Researcher: The target is a MarR family winged helix-turn-helix transcriptional regulator from Brevibacterium.

Target sequence: MGEQHTTAGSSGQPDSSPAPSLGMLAFLAYRQMEMRSMDAVGAAGHTITLSQARLFERVSPEGSRLTELADAAQLTKQSAAYLVDELITAGYLERSRDPKDGRAKLISITDRGFEVIAIARQAEAEVEGEWRIHLGDESFDMLQRLLVELREVTDPFR

Starting binder: MSEELRESLEQLVRIFREFGMRDEDDLREFARYEAEPFASEFGMDEEELTEIIIEFFLERLGLA

Backbone model:
């Protein structure tokens, strides 16, 4: 975790310093994996912005329709289309016809896109290893087990 | 501001809500963390973008 250097504007705030909300704690955990993945992808010679990465991660392995992708990325269709076009130009995505419906188009991940996914997955594994060292094996295994149990209510695709 | 930045800020509001964050302390911490990568992406000063994110959220969330 980096140092705090920027709190100059916090005068007049409520005096309470409560523990971060569970939501903020979950966001911080997610955020570390996201940034480490982006750093690893950049170090490997890929140039992908945060906006592009957040859309890219929502593309299904089977391909996605633009409207589905826009909804999943919480973007307008126009913004999603712009980012998709950038990722196609860079060689990470491509358009193809839906084999189930020849009039529909799918946005699919290319081989170069899958290389990025593999790099990101490796960075995530490194972060998990660091968490295990920090928490200890027993605590880390318990954390993982509890998150698996929570999937019964958090995973919309069960 | 550019249309691209505005759309990114709208997405940030949705992420903030999706994680269940609600109070101003969470907002300020969230904005600080998100400003770093977006400042680089948009070629902006990080501290200036942090303030822009906070003001955008306060208006959208009715906390202003």
């Amino acid at each position: 975790m980096g140092e705090q250097h920027t709190t100059a504007g916090s005068s007049g705030q409520p005096d309470s310093s409560p523990a971060p909300s569970l939501g903020m704690l979950a966001f911080l955990a997610y955020r570390q994996m996201e940034m480490r993945s982006m750093d690893a992808v950049g170090a490997a010679g890929h140039t992908i912005t945060l906006s592009q990465a957040r859309l890219f991660e929502r593309v299904s392995p089977e391909g996605s329709r633009l409207t589905e992708l826009a909804d999943a990325a919480q973007l307008t269709k126009q913004s999603a289309a712009y980012l998709v076009d950038e990722l196609i130009t860079a060689g990470y995505l491509e358009r193809s016809r839906d084999p189930k419906d020849g009039r529909a188009k799918l946005i699919s991940i290319t081989d170069r896109g899958f290389e990025v996914i593999a790099i990101a997955r490796q960075a995530e594994a490194e972060v998990e290893g660091e968490w295990r060292i920090h928490l200890g094996d027993e605590s880390f295994d318990m954390l993982q087990r509890l998150l698996v149990e929570l999937r019964e209510v958090t995973d919309p695709f069960r | 501001m550019s249309e691209e930045l505005r759309e990114s800020l709208e997405q940030l509001v949705r992420i903030f809500r999706e994680f269940g964050m609600r109070d101003e302390d969470d907002l300020r911490e969230f904005a600080r963390y998100e400003a770093e990568p977006f400042a680089s992406e948009f070629g902006m000063d990080e501290e200036e973008l942090t303030e822009i994110i906070i003001e955008f959220f306060l208006e959208r969330l009715g906390l202003a």

Modeller: All structures and binding effects here are computed predictions rather than measurements.

Researcher: Consider D26Y with E41A in the binder. Do they raise, lower or preserve binding relative to the starting design, our reference?

Modeller: They lower predicted binding sharply. In the reference, both sit on helix 2: D26 hydrogen-bonds to target S21, while E41 hydrogen-bonds to target S51 and the backbone of L50 and S51. The variant has no reliable pose. Removing these carboxylates may cost polar anchors, though their effects can't be separated.

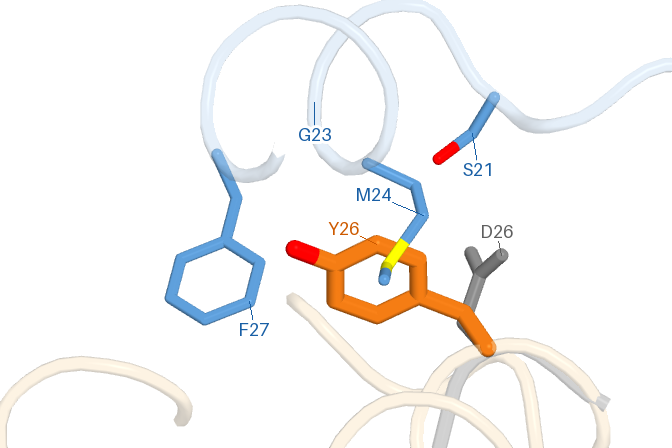
D26Y overlaid on the reference pose near target S21, G23, M24 and F27, with the old side chain gray, the new orange and target residues blue. These views use one predicted model apiece and draw its polar contacts as dashes; the discussion ignores those that don't recur across predictions.

Researcher: How should the I15L and D26N design rank against the reference?

Modeller: Below it in predicted binding. I15, on helix 1, originally rests against target R54. Leucine branches differently, and asparagine keeps D26's shape without its charge. Either could matter, but the new contacts are too uncertain to tell.

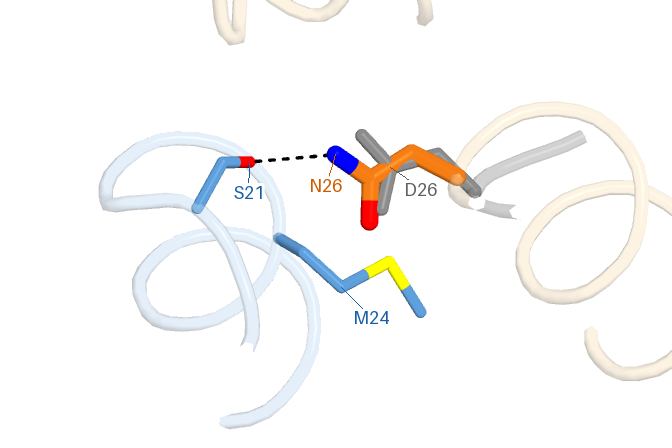
D26N beside target S21 and M24.

Researcher: Following I15L with E41L, how does the binder compare?

Modeller: It is predicted to bind worse, again without a dependable pose. Leucine cannot make E41's side-chain hydrogen bonds around target S51. I15L appears in both this design and the previous one, but never alone, so its role stays unresolved.

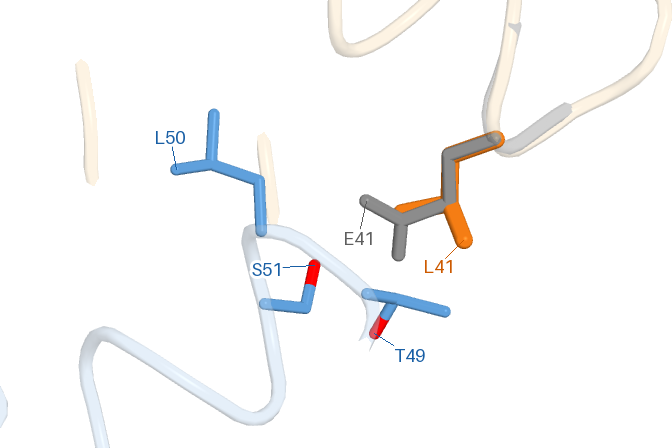
E41L overlaid on the reference pose near target T49, L50 and S51.

Researcher: Is binding gained or reduced with E4R and E34D?

Modeller: Greatly reduced, by prediction. Binder E4, on helix 1, lies against target Y82. Binder E34, on helix 2, touches target F27 and forms salt bridges with R31 and R54. Aspartate may be too short for those, and E4R reverses a charge, but the variant's placement is uncertain.

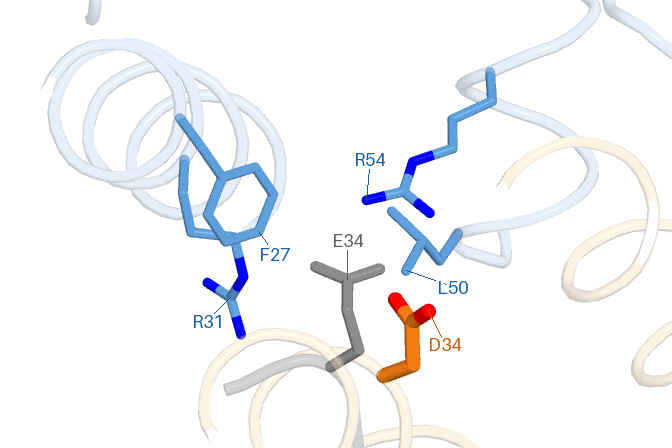
E34D overlaid on the reference pose near target F27, R31, L50 and R54.

Researcher: Does the E18D and M21E version have improved binding?

Modeller: No, predicted binding declines steeply, and no convincing pose emerges. E18, on helix 1, hydrogen-bonds to target Q74 in the reference, and the loop residue M21 nestles against target G23, M24 and F27. Putting a charge on that nonpolar patch is plausibly costly, as is shortening E18.

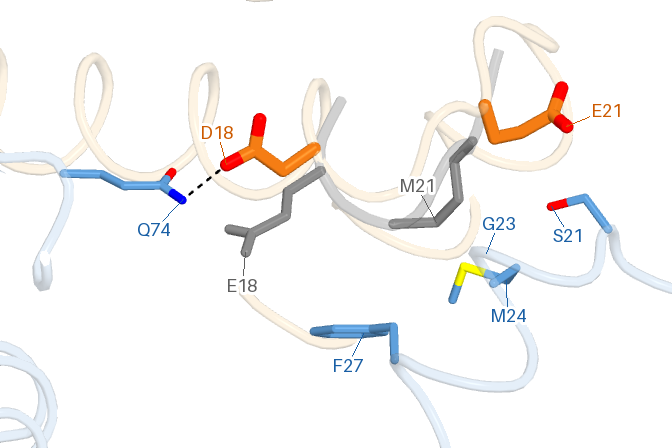
M21E and E18D with target S21, G23, M24, F27 and Q74.

Researcher: Consider E3L with R14K. Do they raise, lower or preserve binding?

Modeller: They raise predicted binding, so this becomes the reference. Both are on helix 1. Position 3 has no persistent target contact either way, and K14 still leans on target Q74 but loses arginine's hydrogen bond to its backbone. Elsewhere, binder E7 gains a hydrogen bond to target T76, binder Y33 packs against target R31, and R31's salt bridge passes from binder E34 to E36. Those shifts may explain more than the mutated side chains do.

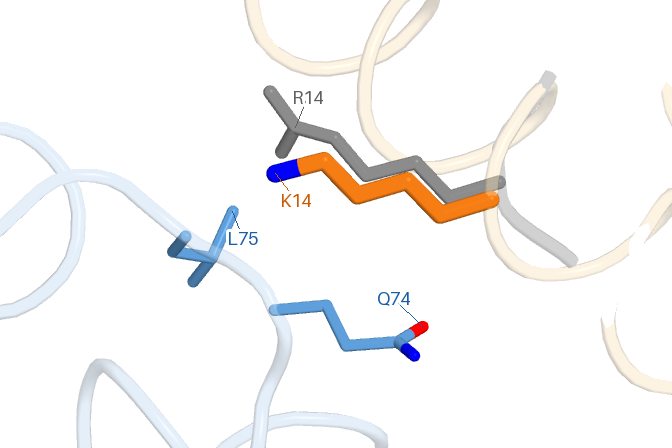
R14K beside target Q74 and L75.

Researcher: How should E7S with Y33D rank against that reference?

Modeller: Far below it in predicted binding. E7, on helix 1, hydrogen-bonds to target T76 and S79, and Y33, on helix 2, covers target M24, L28 and R31. The variant can't be placed with confidence. Serine has less reach, and aspartate is probably a poor substitute for a ring on that largely nonpolar surface.

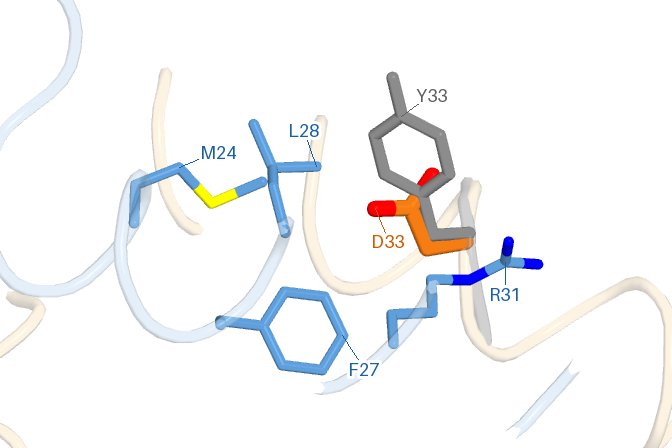
Y33D overlaid on the reference pose near target M24, F27, L28 and R31.

Researcher: Following Q11M and E34Y, how does the binder compare?

Modeller: It is expected to bind much worse, with no trustworthy pose. Q11, on helix 1, normally touches target L75 and hydrogen-bonds to the backbone of A73, a bond methionine is ill suited to make. Tyrosine also gives up binder E34's salt bridge to target R54. Either loss could contribute.

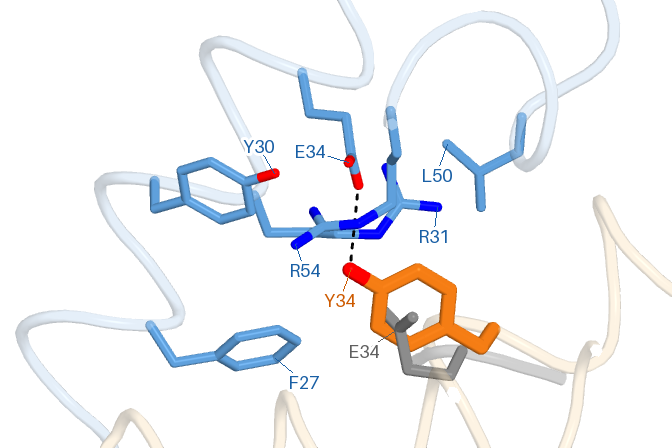
Binder E34Y among target F27, Y30, R31, E34, L50 and R54.

Researcher: Is binding gained or reduced with F19Y and D26T?

Modeller: Heavily reduced in the prediction, and the pose is unresolved. F19, on helix 1, fits against target A26, F27 and Y30, where an added hydroxyl might be crowded or lack a partner. Threonine may also fail to reproduce D26's hydrogen bond to target S21.

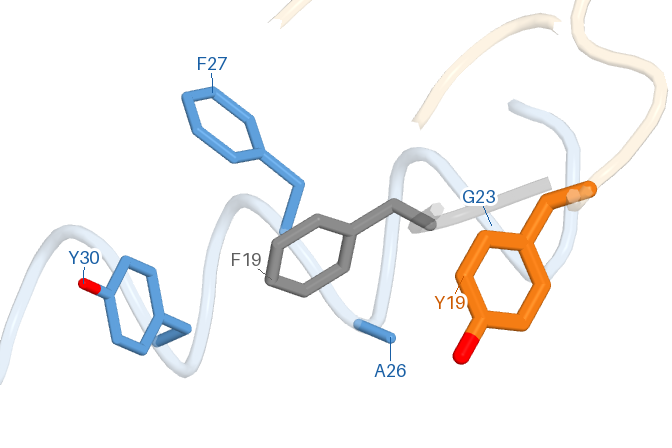
F19Y overlaid on the reference pose near target G23, A26, F27 and Y30.

Researcher: Does the I15M and E55D version have improved binding?

Modeller: Yes, predicted binding improves, and both mutations carry forward. M15 keeps isoleucine's contact with target R54 and extends to F27 and Y30, while binder Y33 also picks up F27. A flexible, unbranched chain may reach these rings where isoleucine or leucine cannot. Position 55, on helix 3, stays off the interface, so I15M is the likelier cause, though it isn't isolated.

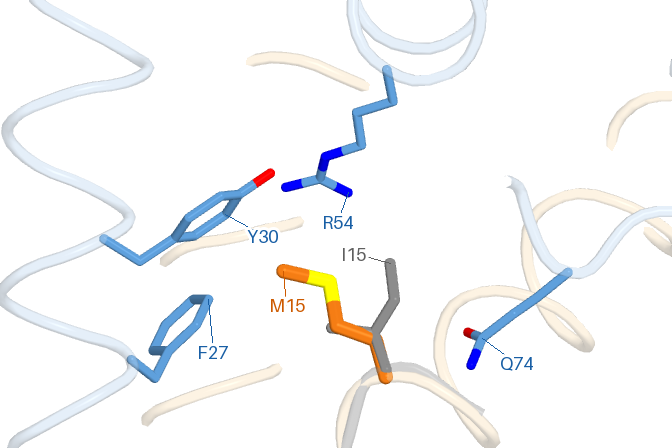
I15M with target F27, Y30, R54 and Q74.

Researcher: Consider E4Q with F38Y. Do they raise, lower or preserve binding?

Modeller: They raise it in the model, making this the reference. Q4 lies against target Y82 as glutamate did. On helix 2, Y38 retains phenylalanine's packing on target L50 and adds a hydrogen bond to R54, although binder M15 loses touch with target F27. The hydroxyl finding a polar partner is a plausible reason, but E4Q may contribute.

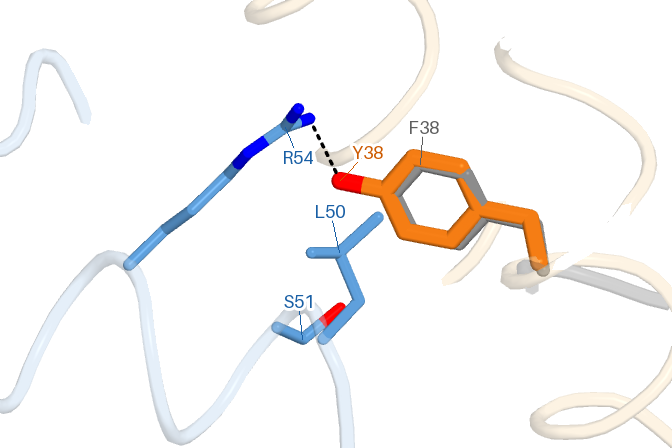
F38Y beside target L50, S51 and R54.

Researcher: How should L3R with E7D rank?

Modeller: About level in predicted binding, so the reference stays. L3 only grazes target Q78, whereas R3 packs against it and forms a hydrogen bond. The shorter D7 hydrogen-bonds to target S79 but leaves T76, and binder P37 loses contact with target M35. Gains and losses may cancel.

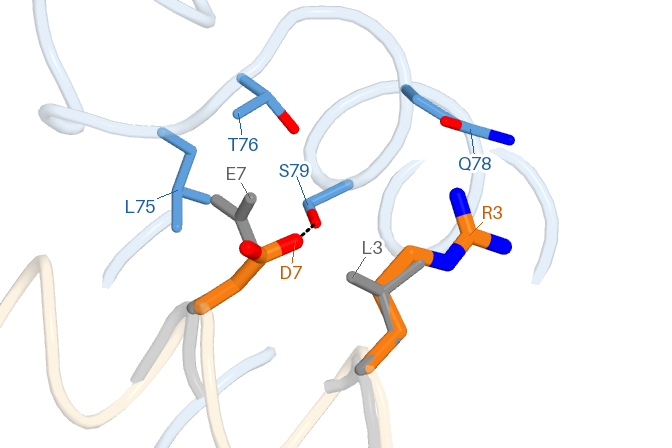
E7D and L3R with target L75, T76, Q78 and S79.

Researcher: Following K14H and E29L, how does the binder compare?

Modeller: It is predicted to bind comparably, and neither mutation is kept. H14 rests on target Q74 as lysine does, and L29, on helix 2, touches target M24 as glutamate does. Binder E18 loses its hydrogen bond to Q74 with little net effect. Both mutated positions seem tolerant while their packing persists.

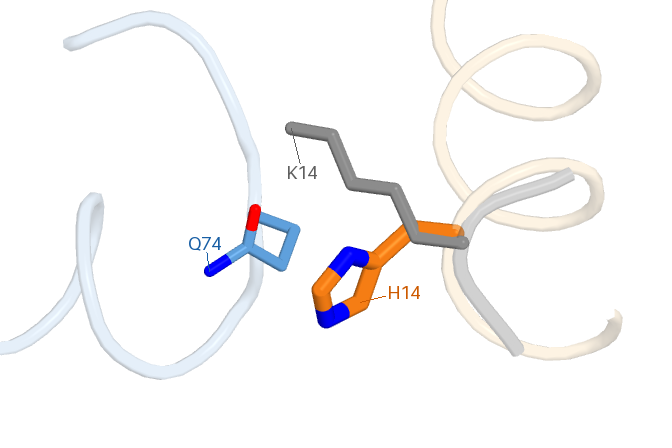
K14H beside target Q74.

Researcher: Is binding gained or reduced with E36Q and E48D?

Modeller: Reduced, according to the prediction. E36, on helix 2, forms a salt bridge with target R31, while neutral Q36 holds no lasting contact. Position 48, on helix 3, is away from the target in both forms, so the lost charge pairing is the more likely explanation.

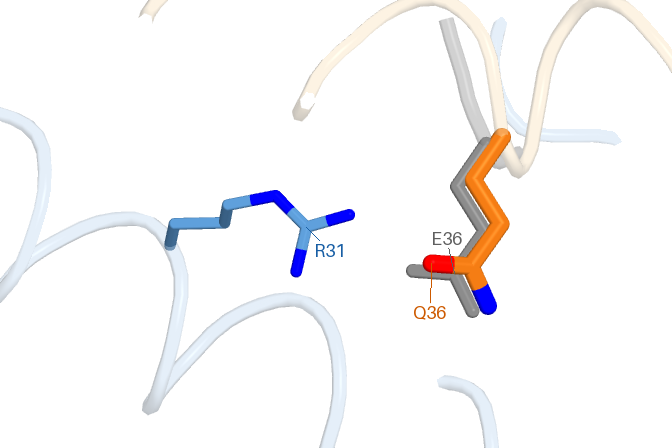
E36Q beside target R31.

Researcher: Does the S8E and D26F version have improved binding?

Modeller: No, computed binding falls a long way, leaving no credible pose. In the reference, S8 on helix 1 hydrogen-bonds to target S51, and D26 bonds to target S21 and touches M24. Glutamate may crowd the S51 site, and phenylalanine's ring cannot replace D26's hydrogen bond.

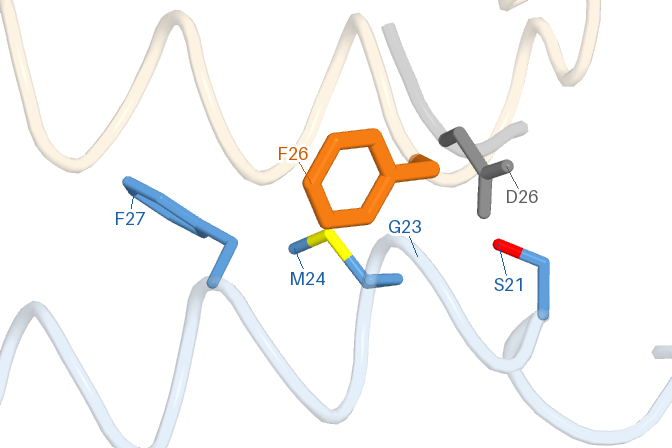
D26F overlaid on the reference pose near target S21, G23, M24 and F27.

Researcher: Consider Q11N with E34Q. Do they raise, lower or preserve binding?

Modeller: They lower predicted binding. The shorter N11 bonds to the backbone of target Q74 instead of A73 and no longer touches L75. Q34 stays on target F27 and removes the like-charge pairing with target E34, but its link to R54 drops from a salt bridge to a hydrogen bond. Any relief from repulsion apparently doesn't cover the losses.

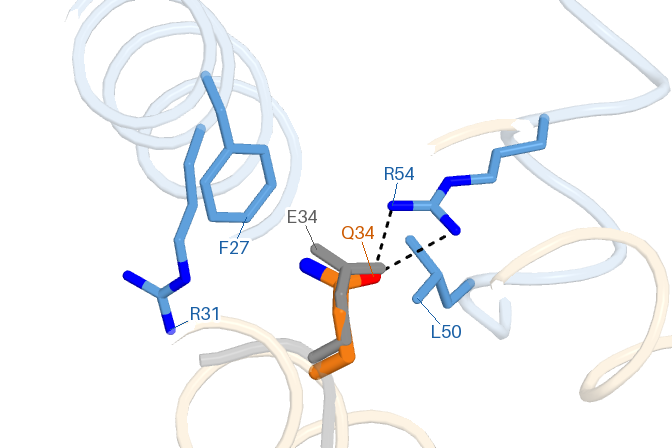
E34Q with target F27, R31, L50 and R54.

Researcher: How should E7K with S8G rank?

Modeller: Far below the reference in predicted binding. K7 touches target S79 but not T76, and G8 loses the hydrogen bond to target S51. Binder Q11, E18 and Y38 also lose their hydrogen bonds to target A73, Q74 and R54. Glycine might loosen helix 1, or lysine might shift how it sits.

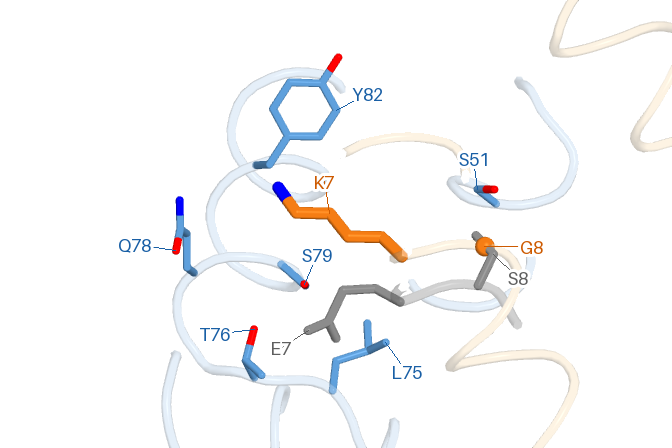
E7K and S8G with target S51, L75, T76, Q78, S79 and Y82.

Researcher: Which design is best overall?

Modeller: The one carrying E3L, E4Q, R14K, I15M, F38Y and E55D. It is predicted to bind far better than the starting design, with a confidently modelled interface.

Final binder: MSLQLRESLEQLVKMFREFGMRDEDDLREFARYEAEPYASEFGMDEEELTEIIIDFFLERLGLA

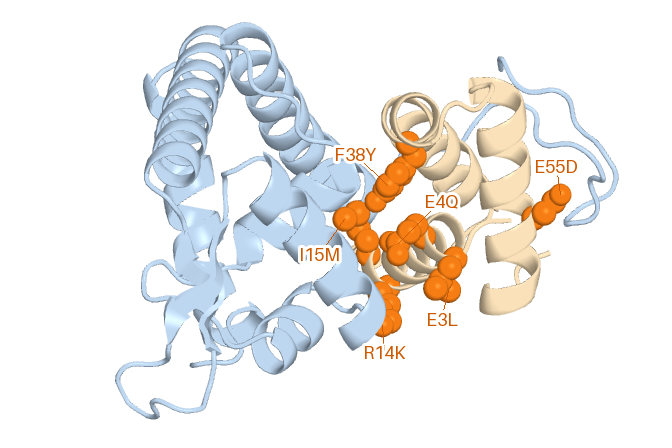
The final complex, with the target pale blue, the binder pale orange and side chains that differ from the start as orange spheres.

Researcher: What does this target want from a binder?

Modeller: The predictions favor nonpolar and aromatic cover over target M24, F27, L28 and Y30, supplied by binder M15, F19, M21, F30 and Y33. They favor acidic binder residues E34 and E36 opposite target R54 and R31, and Y38 packing on L50 while bonding to R54. Polar anchors surround this core: binder D26 at target S21, S8 and E41 at S51, and Q11 at the A73 backbone. Binder position 7 seems to suit an acid beside target S79, while 3, 14 and 29 look more permissive.

Because mutations come in pairs, these assignments are inferences. With that caveat, the predictions argue against charges at binder positions 21 and 33, against neutralizing or shortening the acids that face the arginines, and against replacing the polar anchors, especially D26.